The target was a bacterial HEPN domain-containing protein.

Target sequence: MISVAELDNIARARIEDAKVLLTAGRYDGATYLCGYAVEVALKARICRTLNWTEFPSTGNEFQAYRSFQTHELDVLLRLSGQEARTKQNYFSLWNAVAIWKVESRYNVVGTVQQPDATAMIQAAEELVAVL

Starting nanobody, numbered sequentially along the chain: EVQLVESGGRLVRTGGSLRLSCAASGFTVSRASMGWFRQAPGKEREVVAAIYNYSNSPWHADSVKGRFTISRDNAKNTVYLQMNSLKPEDTAVYYCAAYARRRLTGIWHLYWGQGTQVTVSS

Here is the predicted structure of the unmutated complex.
């Protein structure tokens, strides 16, 4: 189990990691970590919506919560109760991050360019602040 | 150049149906996130339906769920909004929106059409 406070700290740390990588021209890695920041922030929101102090973090802990064991940002947004608000009020921000897949770790090096990385990191930071 | 041209807005009676079209050029709708927004006089623009480039499942706002359906025709590069069981509160200017990459620059932008007026009378 991971506490909500730890989830918040992790999300913030992954955004800062992504900014460092962006400055260094490491765009593939920047967007990869940035997507996890959004995932973790959504897990923190899910906990707040359900009045949970902690989120499952191991296979055993997920046995009763199989629908919560996912990297799909759209599924996590739906489970968070913030889907309508986010898609209504933050349409372009959500679109900038929501294409992220965990499989991006297998992308050919150099697939992500600076404009896309910059836009995604900015959108992720703004979303984390309002989720 | 990216263009979105809405059509199909008109006056209809309460309980009626209407289909809006959004013809897109300068990008491929299947590679973009497409949305329908509306703005009533004196109110903020709100999203009513969307199809995201990362999902095959369309999304509909609760206020229109079960009544409105967004769809796309990739061959015609066109997005539709089928509106059924129309109510006076659906009266608004309806805008097509696209989060799309410009063909020449490769940069993602949010693009808007000019809007089409839908008026629902009692």

All structures and binding changes were computed, not measured.

The first step mutated the binder from S to Y at position 33 and Y to T at position 99, and the variant was predicted to bind more loosely. In the starting design, S33 in CDR1 hydrogen-bonded to target N95, while Y99 in CDR3 lay against the target's helical S92, N95 and A96. The variant could not be placed reliably, so crowding at 33 and lost packing at 99 were only possible causes. The starting design remained the baseline.

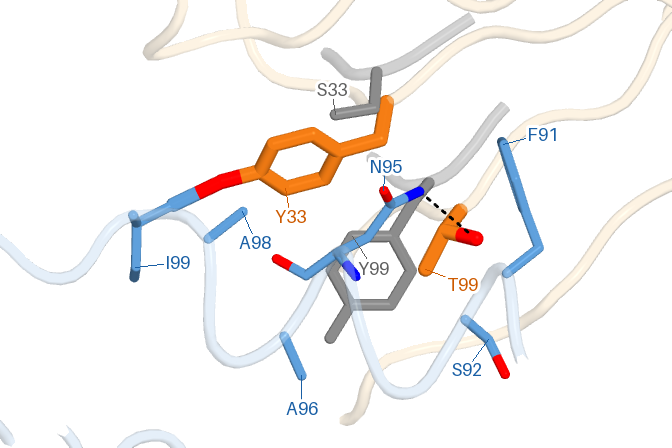
S to Y at position 33 and Y to T at position 99 near target S92, N95 and A96, with old side chains gray, new ones orange and target residues blue. The close-ups each come from a single predicted structure, whose polar contacts are dashed; some don't hold up in repeat predictions, and the text doesn't count them.

Mutating Y to A at position 99 weakened predicted binding. No dependable pose emerged, but a methyl group presumably could not cover the stretch of target helix that the tyrosine ring had occupied.

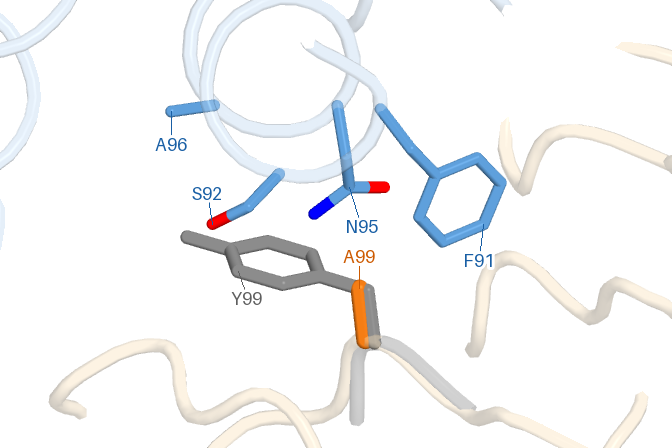
Y to A at position 99, beside target F91, S92, N95 and A96.

When Y to T at position 52 and W to D at position 59 were compared together against the baseline, the baseline had a large predicted advantage. Both original CDR2 aromatics rested on target helices, Y52 on K87, F91 and N95, and W59 on E83, A84 and K87. The new geometry was uncertain, though losing both rings and bringing an acid near target E83 were plausible costs.

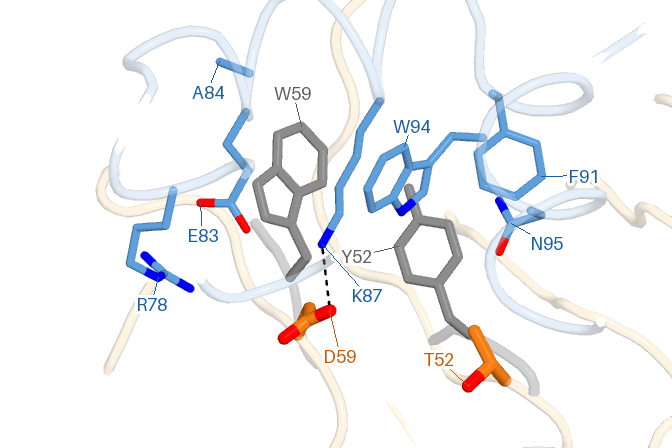
Y to T at position 52 and W to D at position 59, with target E83, K87 and F91.

Given G to I at position 35, W to E at position 59 and Y to W at position 99, the model expected greatly diminished binding. G35 in CDR1 had only grazed target F91. Added bulk at 35 or 99 may have fitted poorly, and glutamate may have been repelled by target E83, but these effects could not be separated, and the pose was unreliable.

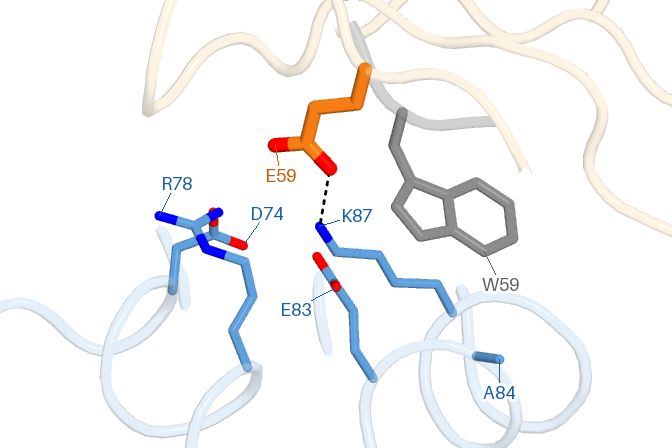
W to E at position 59, near target E83, A84 and K87.

With W to Y at position 59 and Y to K at position 99, the nanobody was predicted to bind far more loosely. Its placement was unresolved. Position 59 stayed aromatic but shrank, while position 99 offered a flexible, charged side chain to an uncharged target patch, and either could have impaired packing.

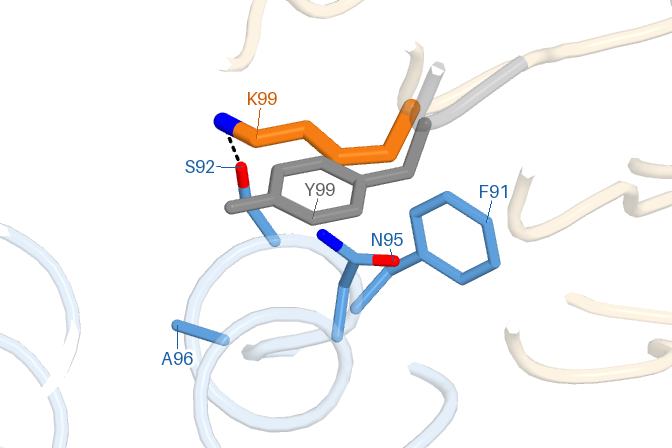
Y to K at position 99, beside target S92, N95 and A96.

The mutation Y to L at position 54 weakened modelled binding. This CDR2 tyrosine had hydrogen-bonded to target D74 and W94 and pressed against D74, A98 and I99. Leucine's contacts could not be established, but it lacks both the hydroxyl and the flat ring, suggesting that hydrophobicity alone was insufficient.

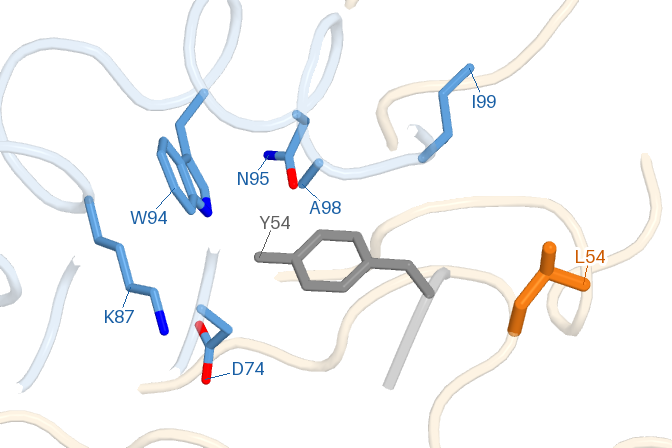
Y to L at position 54, with target D74, W94, A98 and I99.

Against a variant carrying S to R at position 33 and Y to R at position 99, the prediction strongly favored the baseline, still the starting design. Both original residues met target N95. Long, positively charged replacements might have crowded and repelled each other there, although no trustworthy pose was available to show it.

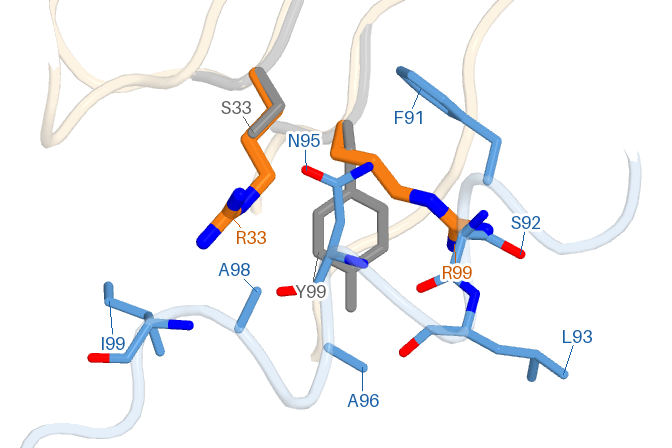
S to R at position 33 and Y to R at position 99, laid onto the earlier design's pose near target F91, S92 and N95.

For N to Y at position 53, the model expected improved binding. The CDR2 asparagine had only brushed target I99, whereas tyrosine packed against I99 and N95 and hydrogen-bonded to the N95 backbone. Its greater reach apparently let it cover more surface while still serving as a polar partner. This variant became the baseline.

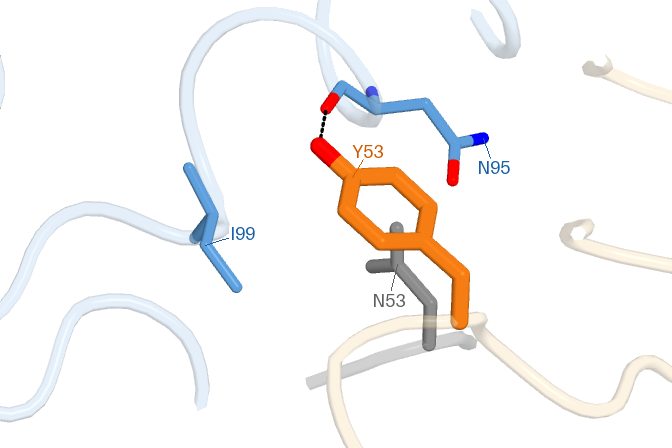
N to Y at position 53, beside target N95 and I99.

With S to N at position 55 and I to L at position 107, the binder was predicted to hold the target more tightly. Neither original residue had made a persistent contact. N55 in CDR2 now hydrogen-bonded to target D74, whose carboxylate suits an amide donor, and L107 in CDR3 met the nonpolar ring of target P115. Either could have contributed, and both were carried forward.

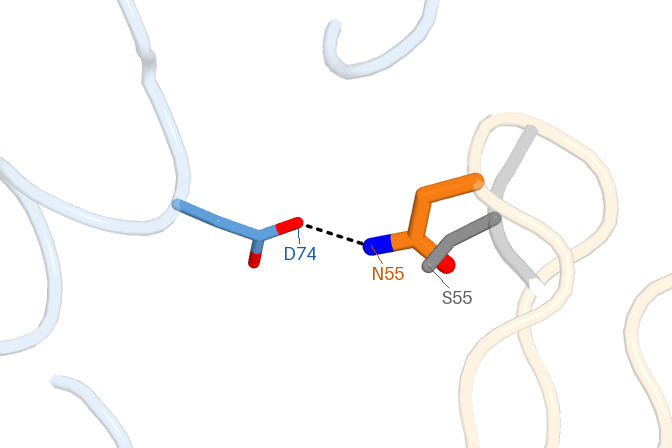
S to N at position 55, with target D74.

Mutating R to Y at position 101 greatly weakened computed binding. The CDR3 arginine had formed a salt bridge with target D116, while the neutral tyrosine found no lasting partner. Binder L107 also lost its contact with target P115, suggesting that the charge pair helped position the loop. The arginine was kept.

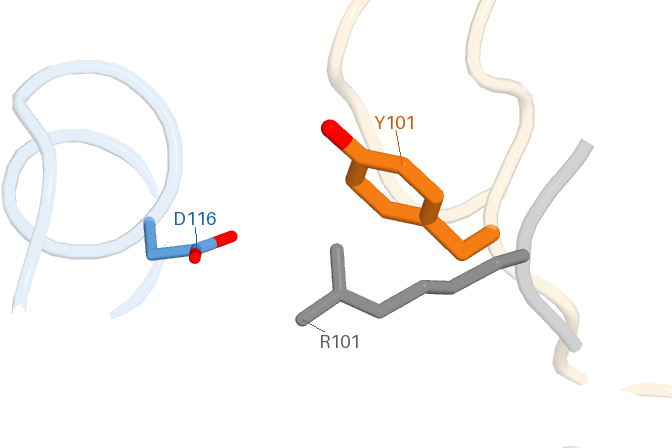
R to Y at position 101, with target D116.

The next step combined R to S at position 102, R to P at position 103 and L to I at position 107, and the predicted advantage went to the variant. Positions 102 and 103 had no stable target contact before or after, the restored isoleucine still touched target P115, and binder W59 lost a hydrogen bond to target E83. The contacts therefore did not explain the gain, which may have involved the charge or stiffness of CDR3. All three mutations entered the baseline.

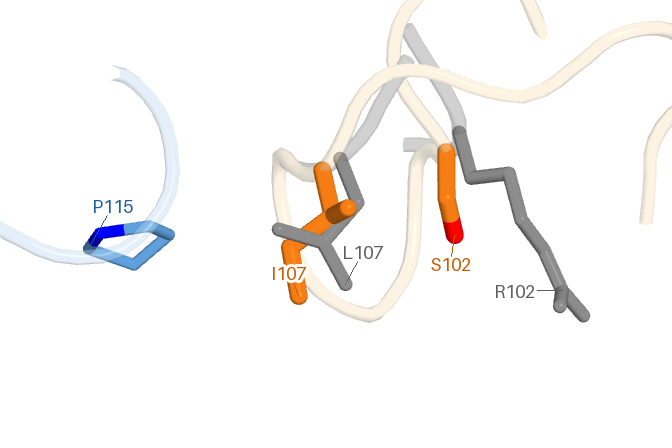
L to I at position 107 and R to S at position 102, with target P115.

Given Y to F at position 52 and P to L at position 58, the model expected better binding. Phenylalanine retained the packing against target K87, F91 and N95, so the hydroxyl appeared dispensable. Neither residue at CDR2 position 58 engaged the target consistently. The contacts left the improvement unexplained, and both mutations were retained.

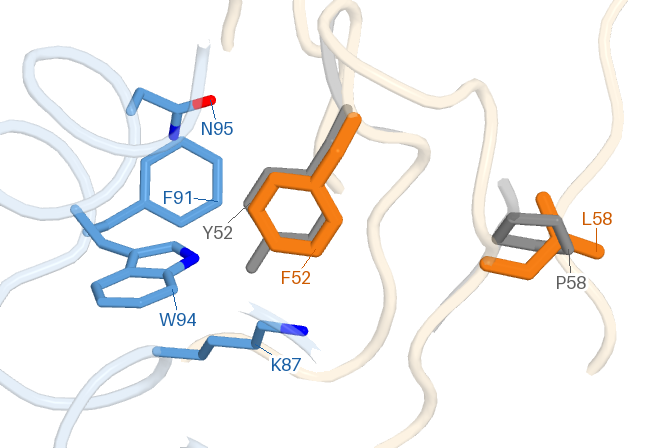
Y to F at position 52 and P to L at position 58, with target K87, F91 and N95.

On this baseline, Y to T at position 99 gave much looser predicted binding. Tyrosine had covered target S92 and N95, but threonine reached only N95, and the binder's framework V47 lost its backbone hydrogen bond to target Q88. The ring may thus have helped seat the wider interface. The mutation was discarded.

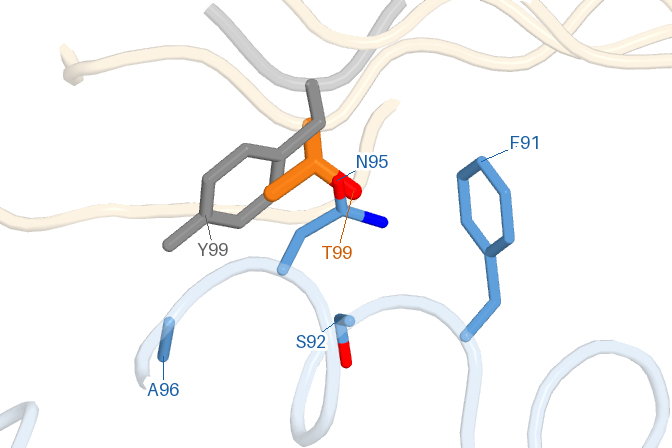
Y to T at position 99, beside target F91, S92 and N95.

Together, Y to Q at position 54 and Y to A at position 99 weakened predicted binding. Glutamine hydrogen-bonded to the target's N95 backbone and touched I99, but gave up the bonds to D74 and W94. Alanine lay against target F91, S92 and N95. Elsewhere, binder S33 gained packing with target F91 and N95, as did binder F37 with target Q88, while binder Y53 lost target I99. This rearrangement perhaps made the loss smaller than with threonine at 99, but the baseline stood.

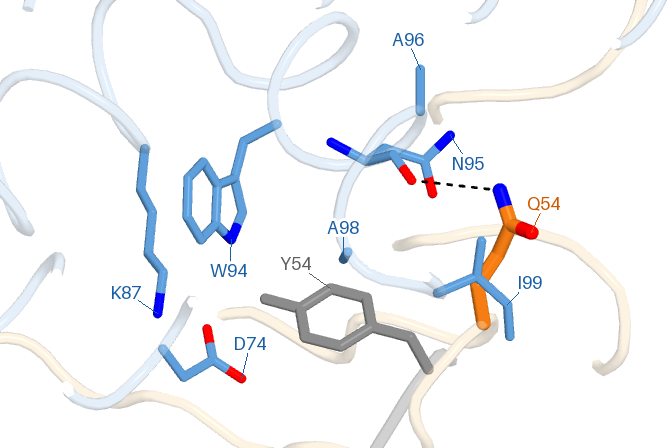
Y to Q at position 54, with target D74, W94, N95 and I99.

Comparing R to K at position 101 plus L to V at position 110 with the baseline gave the baseline the predicted advantage. Lysine kept the positive charge but scarcely reached target D116, and the shorter valine in CDR3 met target S92 instead of F91. Binder Y99 gained contact with target A96, but binder V47 lost its bond to target Q88, and binder A50 its packing against target F91. Reduced reach at either position could have been responsible, and neither mutation was kept.

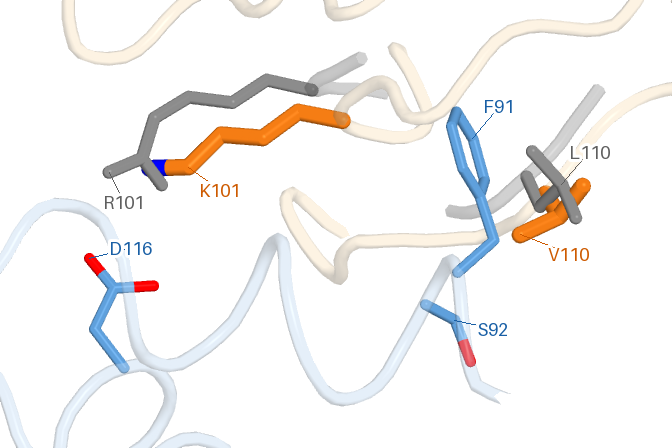
R to K at position 101 and L to V at position 110, with target F91, S92 and D116.

The best design of the series differed from the start by F52, Y53, N55, L58, S102 and P103. It had a confidently modelled interface and was predicted to bind far better than the start.

Final sequence: EVQLVESGGRLVRTGGSLRLSCAASGFTVSRASMGWFRQAPGKEREVVAAIFYYNNSLWHADSVKGRFTISRDNAKNTVYLQMNSLKPEDTAVYYCAAYARSPLTGIWHLYWGQGTQVTVSS

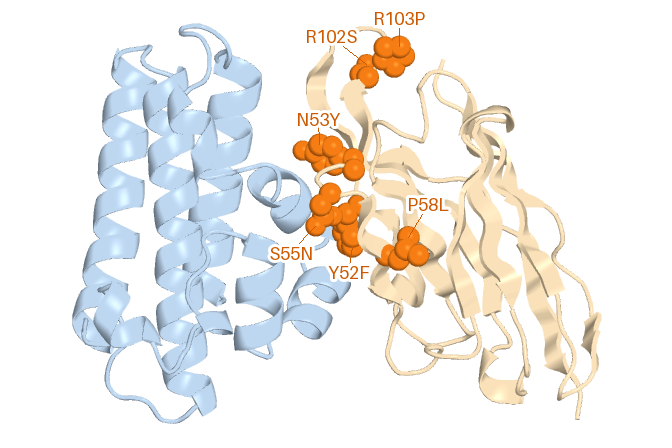
The final complex, with the target pale blue, the binder pale orange and side chains that differ from the start as orange spheres.

Overall, the predictions favored aromatic coverage of the target's helices, supported by specific polar contacts. In CDR2, this meant phenylalanine at 52 over target K87, F91 and N95, tryptophan at 59 over E83, A84 and K87, and tyrosines at 53 and 54, which combined packing with hydrogen bonds. Asparagine at 55 supplied a further partner for target D74. In CDR3, they favored tyrosine at 99 against target S92 and N95, and arginine at 101 for target D116. A small polar S33 met target N95, binder F37, A50 and L110 gathered around target F91, and binder V47 engaged target Q88.

The clearest choices to avoid, each predicted to weaken binding on its own, were a small residue at 99, leucine at 54 and tyrosine in place of the charged residue at 101. Acids at 59, bulk at 33 or 35, positive charge at 99 and shorter side chains at 101 and 110 also appeared in disfavored variants, although only alongside other mutations.